Interviewer: A single tryptophan sits in this site, among greasy side chains and a good many acidic ones. It belongs to an HNH domain-containing protein from an Ignavibacteriales bacterium, possibly shown here as just one domain.

The target: MVNNFEDQKDYDDLTIVEVWRKAIPYKRFELYKKDCYGSIIFFDDYGIKSENGWLIDYIIPAEKGGTDEIQNLQPVHWKNKTKKTILV

The starting minibinder, 92 residues long: DDEDEEELEERVQQLLYQLEVPEEQLRILEEELAEVRRRFARRGGRPSEEEEREIRRLARRVRLLRAQMAFLRADREEAERDREAARRRRRQ

Predicted structure:
Amino acid sequence: MVNNFEDQKDYDDLTIVEVWRKAIPYKRFELYKKDCYGSIIFFDDYGIKSENGWLIDYIIPAEKGGTDEIQNLQPVHWKNKTKKTILV
Amino acid sequence: DDEDEEELEERVQQLLYQLEVPEEQLRILEEELAEVRRRFARRGGRPSEEEEREIRRLARRVRLLRAQMAFLRADREEAERDREAARRRRRQ
Repeated sequence: MVNNFEDQKDYDDLTIVEVWRKAIPYKRFELYKKDCYGSIIFFDDYGIKSENGWLIDYIIPAEKGGTDEIQNLQPVHWKNKTKKTILV
Repeated sequence: DDEDEEELEERVQQLLYQLEVPEEQLRILEEELAEVRRRFARRGGRPSEEEEREIRRLARRVRLLRAQMAFLRADREEAERDREAARRRRRQ
């Protein structure tokens, strides 16, 4: 079973938690939040292809000038992650 | 004023409440990790590739949850400092 995301950058733990803190609160649950698309994400499922699995995505894509800095990172459900597009 | 102090007290209480679930989850994860390690120690030999992945996932979850708790504790400590500052202003 594949449980790795091939294009996921390897972020350190501090960055992962700081990005998680950007997610939209979901009721009073501290371990469940929402991404900007409204999908429920579960803190413990970072990097896991699960019902509430999530990854870090860019707010502004790199091809449009987006950086790797924390202010340009957001948590997203893995199904909502922007696919990379290779322009020829 | 009194409204600011009440708001800060509510913030402190909210942060204390927010630590309860992560603290319990951390205890659960730490026990799971310890149990997995004990299981492998009883068998002897080296863990399989799948077992190594299980240990790595559990250990990562523990590290991440500890980091989250550190942020929440720092938030609480800041709120407590703000509350104490408001209390000092009222006493002047």

How does the binder meet the surface around that tryptophan, the target's W20?

Designer: Its first helix lies along the target loop carrying E30 and L31. Its second crosses the target helix from D13 to R21 and reaches the loop bearing F43 and D44. Every structure and every shift in binding here is computed, with no measurement to confirm it. Each replacement goes into the best binder so far, the template.

Interviewer: Take Q68F with L72D, in the second helix. Q68 hydrogen-bonds to the backbone of target E30 and rests on F43, while L72 grazes target R21. Is predicted binding gained or reduced?

Designer: Neither; it's about unchanged, so the template stays. F68 contacts target W20, E30, L31 and F43, but the hydrogen bond goes, D72 sits near the like-charged E30, and binder V21 leaves L31. Gains and losses may cancel.

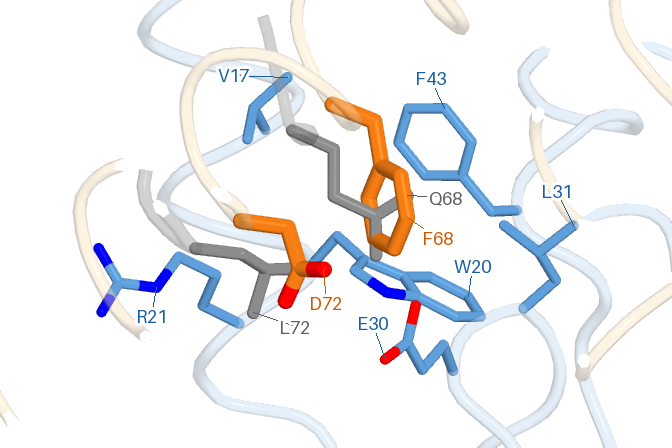
Q68F and L72D near target W20, E30, L31 and F43, with old side chains gray, new ones orange and target residues blue. Each close-up shows one of several predicted models, with close polar atoms joined by dashes; the text follows the consensus of the predictions, so the two can differ.

Interviewer: In the same helix, A67 skims target V17 and D75 forms a salt bridge with target R21. Does predicted binding rise after A67G and D75Y?

Designer: No, it falls steeply, and no reliable bound structure emerges. Glycine can loosen a helix and tyrosine cannot keep the charge pair, so either could be responsible.

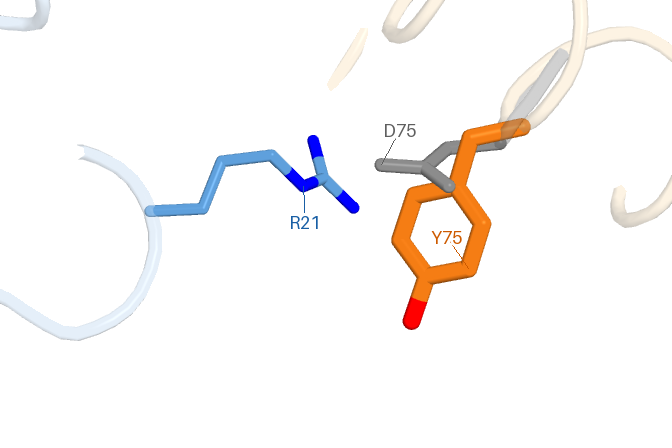
D75Y beside target R21, with the variant overlaid on the template's pose.

Interviewer: Further back, R60 leans on target Y46 and R61 pairs with target D44. Is the target expected to be bound less tightly after R60P and R61Q?

Designer: Yes, far less tightly, with no convincing placement. Proline disrupts helical hydrogen bonding, and the design also strips two positive charges from a face meeting acidic residues. Both are plausible causes.

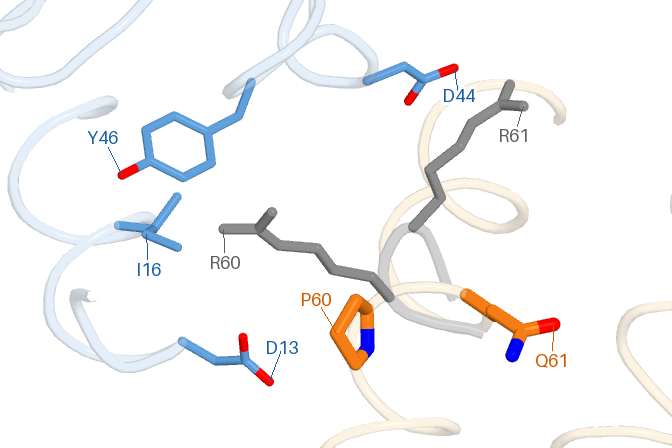
R60P and R61Q with target D13, I16, D44 and Y46.

Interviewer: L29, in the first helix, brushes target D44. L64, in the second, nestles against target D13, I16 and F43. Is L29R with L64V a predicted upgrade or downgrade?

Designer: A large downgrade, and the binding arrangement becomes uncertain. Valine is shorter than leucine and less suited to helices, though the new arginine could share the blame.

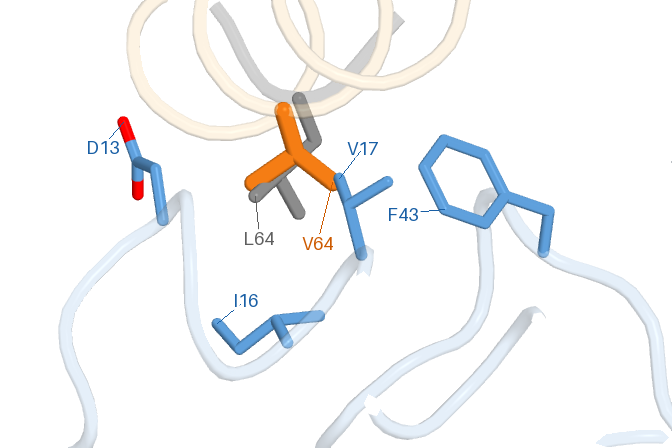
L64V among target D13, I16, V17 and F43.

Interviewer: Suppose I'm deciding whether to order Q18D with P22L, in the first helix. Q18 lies against target E30 and hydrogen-bonds to it; P22 hardly reaches E30 and L31. Better or worse than the template?

Designer: Better; predicted binding improves, and this becomes the template. L22 settles against target L31, although binder Q25 loses its contact there. D18 still touches E30 despite their matching charges. The leucine pairing looks the likelier benefit, but the two replacements aren't separated.

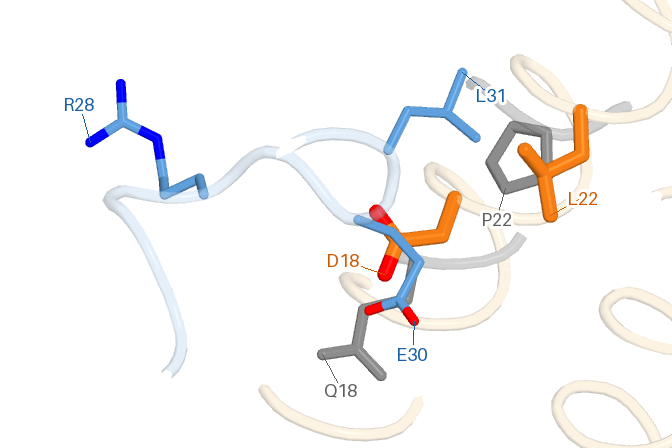
Q18D and P22L facing target R28, E30 and L31.

Interviewer: F71, in the second helix, spreads across target L14, V17, E18 and R21. Is modelled binding gained or reduced with F71H?

Designer: Greatly reduced. H71 keeps only V17 and R21, and binder L72 comes away from target E30. This single replacement suggests the patch needs a broad, nonpolar ring, which the smaller, more polar histidine cannot supply.

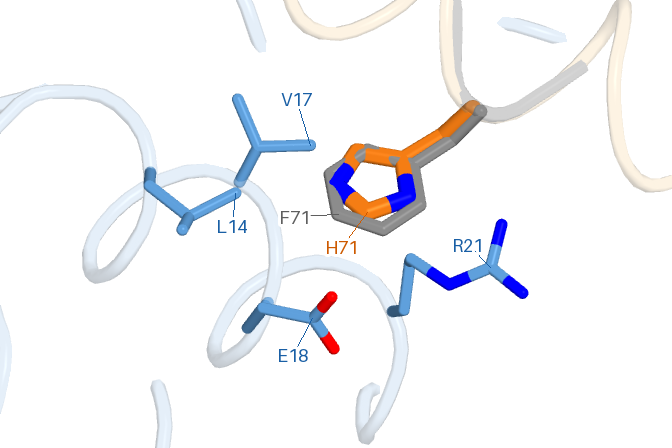
F71H against target L14, V17, E18 and R21.

Interviewer: Q14, in the first helix, just reaches target R28, and L72, in the second, rests on target E30. Does computed binding rise after Q14D and L72W?

Designer: No, it falls sharply. Yet D14 gains a salt bridge with R28, and W72 still lies on E30. The contacts don't explain the loss, and an added charge pair evidently guarantees nothing.

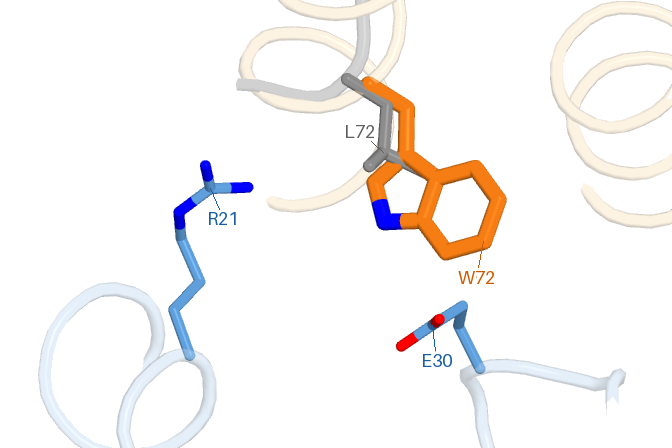
L72W near target R21 and E30.

Interviewer: E54, in the second helix, makes no lasting contact with the target. Is binding expected to be less tight after E54L?

Designer: No, about equally tight, and the template stands. Leucine finds no partner either, probably because this position lies outside the interface.

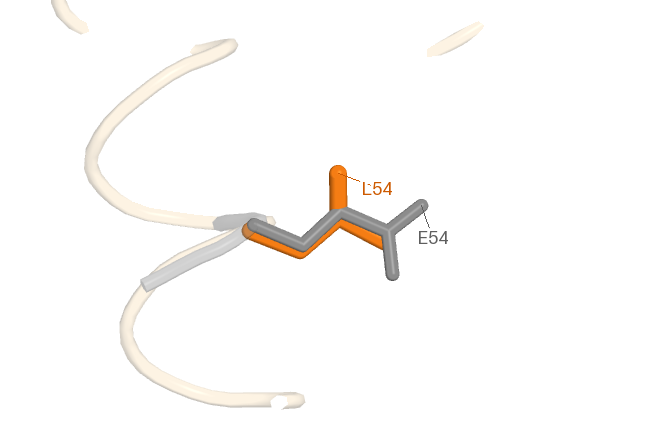
E54L, with no target residue near enough to show.

Interviewer: Now R57Y with L64V. R57, in the second helix, grazes target M1 and I48, and L64 sits on target D13, I16 and F43. A predicted upgrade or downgrade?

Designer: A downgrade. Y57 reaches target V2 and I48, V64 keeps the same three neighbors, and binder D18 no longer sits close to E30's charge. That hardly explains a loss. Both designs containing V64 fare worse, hinting that valine fills the space poorly, but neither isolates it.

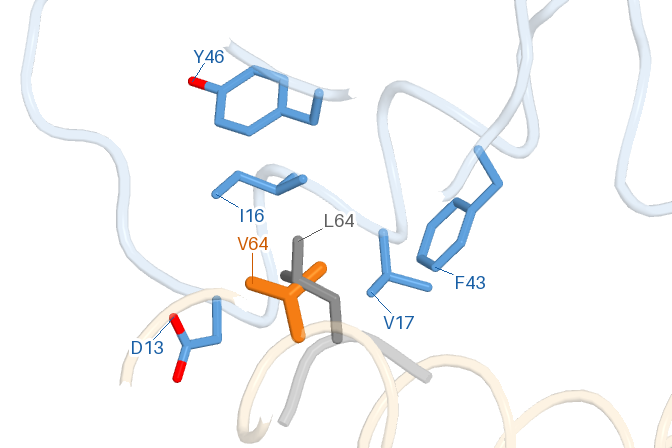
L64V with target D13, I16, V17, F43 and Y46.

Interviewer: What about ordering V21W with R57H? Binder V21, in the first helix, has no steady partner in this template, and R57 only skims target M1 and I48. Better or worse?

Designer: Better in the prediction, and both replacements enter the template. W21 lies against target F29 and L31, while H57 rests on I48. The big indole ring plausibly covers greasy surface that valine misses, though either replacement could contribute.

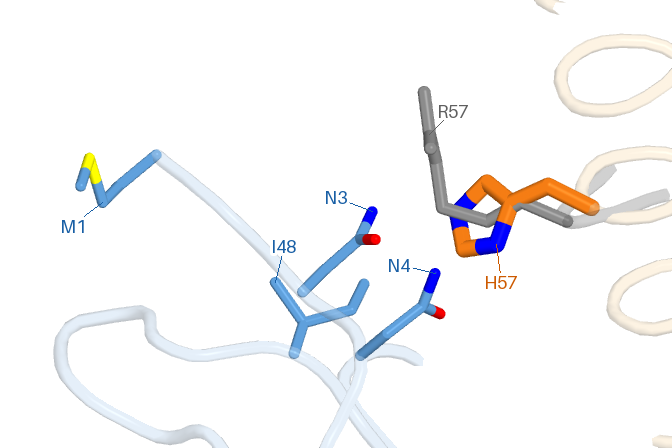
R57H near target M1, N3, N4 and I48.

Interviewer: Binder E10, in the first helix, forms a salt bridge with target R28. Is predicted binding gained or reduced with E10L?

Designer: Neither; it's essentially unchanged, so E10 stays. Leucine makes no regular contact, which suggests the bridge adds little, perhaps because water competes for both charges.

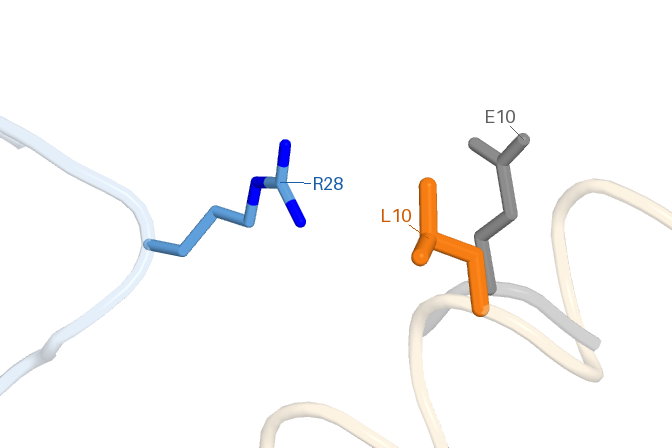
E10L and target R28.

Interviewer: In the second helix, R63 lies against target D13 and pairs with its charge, while D75 pairs with target R21. Does modelled binding rise after R63M and D75G?

Designer: No, it falls a long way. M63 touches D13 and L14, G75 has no steady partner, and the binder shifts. Its R60 and L64 pick up target F43 and W20, but its Q14 leaves R28, and its W21 and L22 leave L31. The two lost bridges may help hold the helix in position.

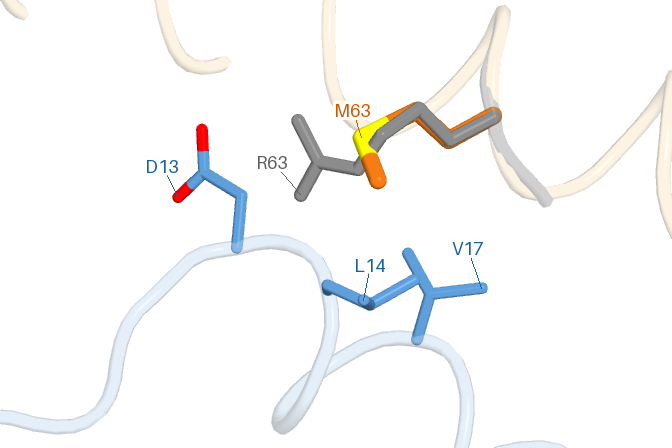
R63M near target D13, L14 and V17, with the template overlaid on the new pose.

Interviewer: Take R63V alone, at that same contact with target D13. Is the target predicted to be bound less tightly?

Designer: Yes, much less tightly, and no dependable pose remains. This time the loss belongs to one position. Valine has neither arginine's reach nor its charge, and D13 probably calls for both.

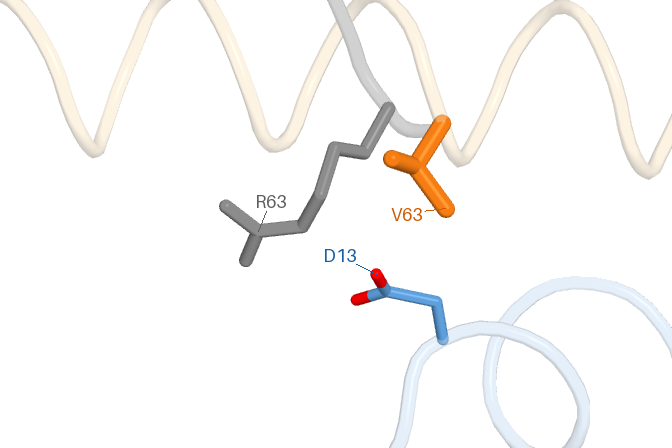
R63V beside target D13.

Interviewer: Then R63T with L64G, altering both the partner of target D13 and the leucine against I16 and F43. An expected upgrade or downgrade?

Designer: A severe downgrade, without a credible bound structure. Threonine cannot form the salt bridge, and glycine removes the greasy side chain altogether. Losing R63 might be enough, so glycine's share is unknown.

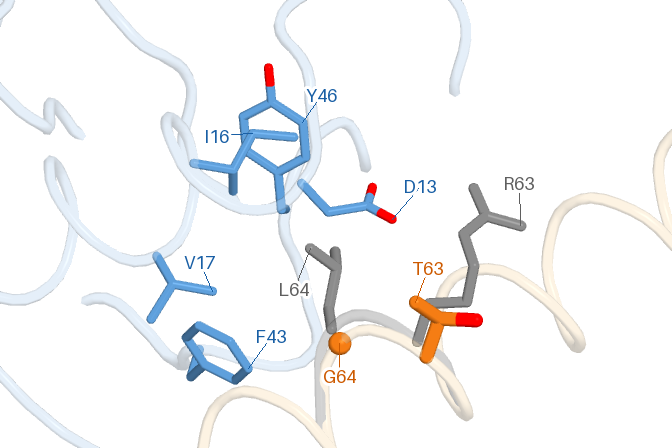
R63T and L64G near target D13, I16 and F43, with the variant overlaid on the template's pose.

Interviewer: Say I'm weighing an order of E10L with Q68D. E10 pairs with target R28, and Q68 now rests on target V17 and F43. Better or worse?

Designer: Far worse; predicted binding drops and the placement is unresolved. E10L alone is neutral, so suspicion falls on D68. Neutral glutamine fits here, and phenylalanine is tolerated alongside L72D, but a negative charge probably sits badly among greasy residues near target E30.

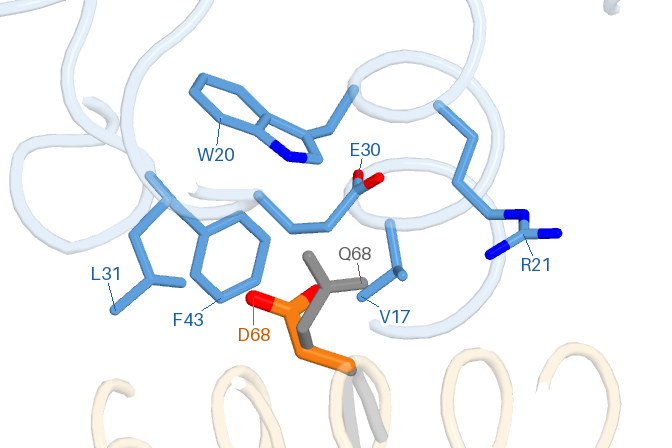
Q68D among target V17, W20, E30 and F43, with the variant superimposed on the template's pose.

Interviewer: L22, in the first helix, touches target L31, and L65, in the second, touches target F43. Is computed binding gained or reduced with L22Y and L65A?

Designer: Heavily reduced. Y22 keeps L31, adds F43 and D44, and hydrogen-bonds to D44, while A65 loses hold of the target. Removing leucine from F43 may cost more than tyrosine returns, or the tyrosine may itself fit awkwardly.

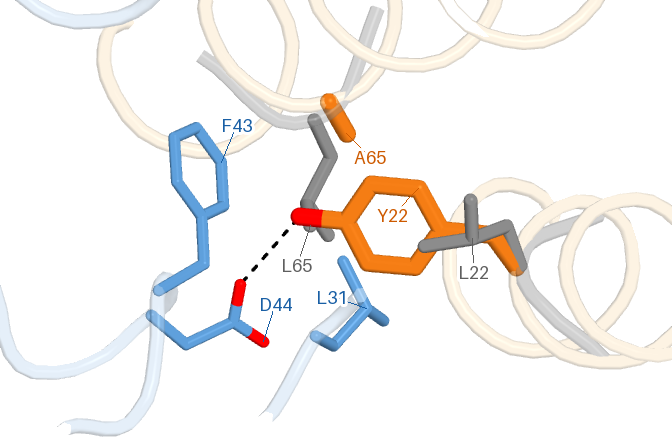
L22Y and L65A around target L31, F43 and D44.

Interviewer: Binder D18 now lies on target F29 and E30, hydrogen-bonding to E30's backbone despite the nearby like charge. L22 meets target L31. Does predicted binding rise after D18E and L22A?

Designer: No, it falls. The binder's new E18 extends to L31 and bonds to the backbone of both E30 and L31, but A22 has no stable contact. That fits the idea that leucine's packing matters, without clearing the glutamate.

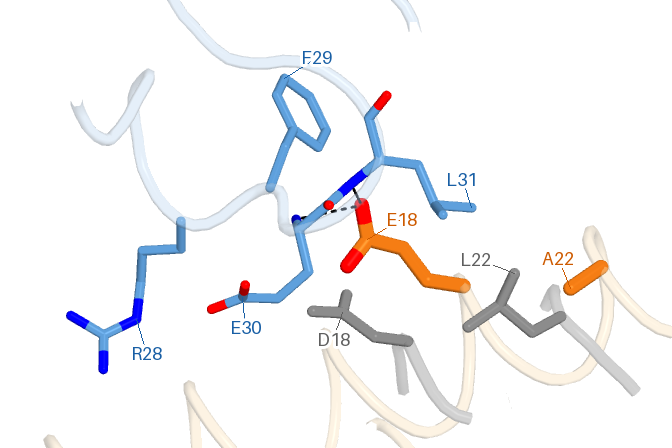
D18E and L22A along target R28, F29, E30 and L31.

Interviewer: Q25, in the first helix, has no consistent target partner in this template. Is binding expected to be less tight after Q25R?

Designer: No, tighter, and R25 joins the template. It lies against target F42 and D44 and forms a salt bridge with D44. Arginine's long chain and positive tip seem well matched to an aromatic ring near an acid, and the gain belongs to this replacement alone.

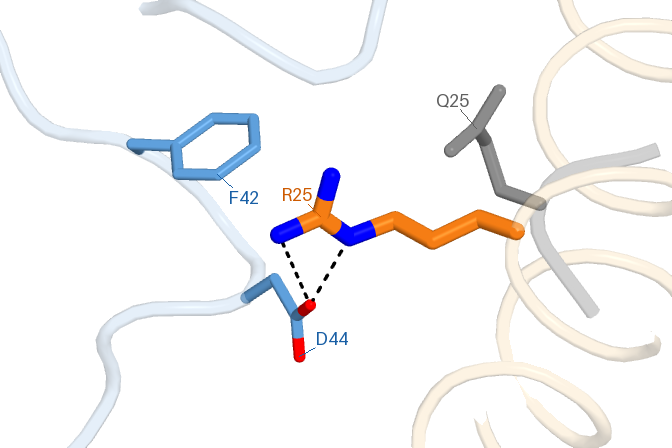
Q25R with target F42 and D44.

Interviewer: In the second helix, L65 rests on target F43 and R66 has no regular target contact. Is L65N with R66K a predicted upgrade or downgrade?

Designer: A large downgrade. N65 scarcely reaches F43 and K66 remains unengaged. Binder R25 also leaves target F42, and L72 leaves E30. Since arginine to lysine is a mild change away from the interface, polar asparagine is the likelier culprit, in keeping with the L65A design.

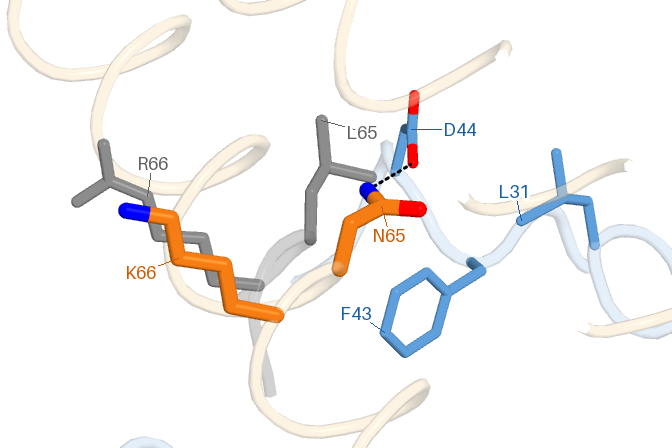
L65N and R66K, shown with target L31, F43 and D44.

Interviewer: Which design comes out best overall?

Designer: The one carrying Q18D, V21W, P22L, Q25R and R57H. It is predicted to bind far better than the starting binder, with a confidently modelled interface.

Its sequence: DDEDEEELEERVQQLLYDLEWLEERLRILEEELAEVRRRFARRGGRPSEEEEREIRHLARRVRLLRAQMAFLRADREEAERDREAARRRRRQ

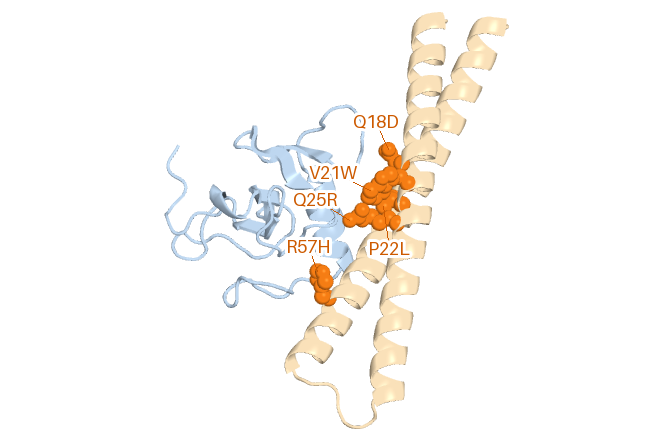
The final complex, with the target pale blue, the binder pale orange and side chains that differ from the start as orange spheres.

Interviewer: So what does this target want from a binder?

Designer: The predictions favor greasy contacts flanked by matched charges. On the second helix, the firmest evidence supports F71 across target L14, V17, E18 and R21, and R63 against target D13. Paired replacements also point to leucines at 64 and 65 around target F43, an uncharged residue at 68, R60 and R61 facing the target's acids, and D75 opposite target R21.

On the first helix, they favor R25 at target F42 and D44, with bulky, nonpolar W21 and L22 over target L31. Those two arrive alongside H57 and D18 respectively, so their individual worth is inferred. Binder positions 10 and 54 tolerate leucine without gaining from it.

The predictions argue against shrinking the nonpolar side chains or making them polar, removing the arginine at 63, or putting an acid at 68. Glycine and proline in the second helix also look risky, though each appears only with another replacement.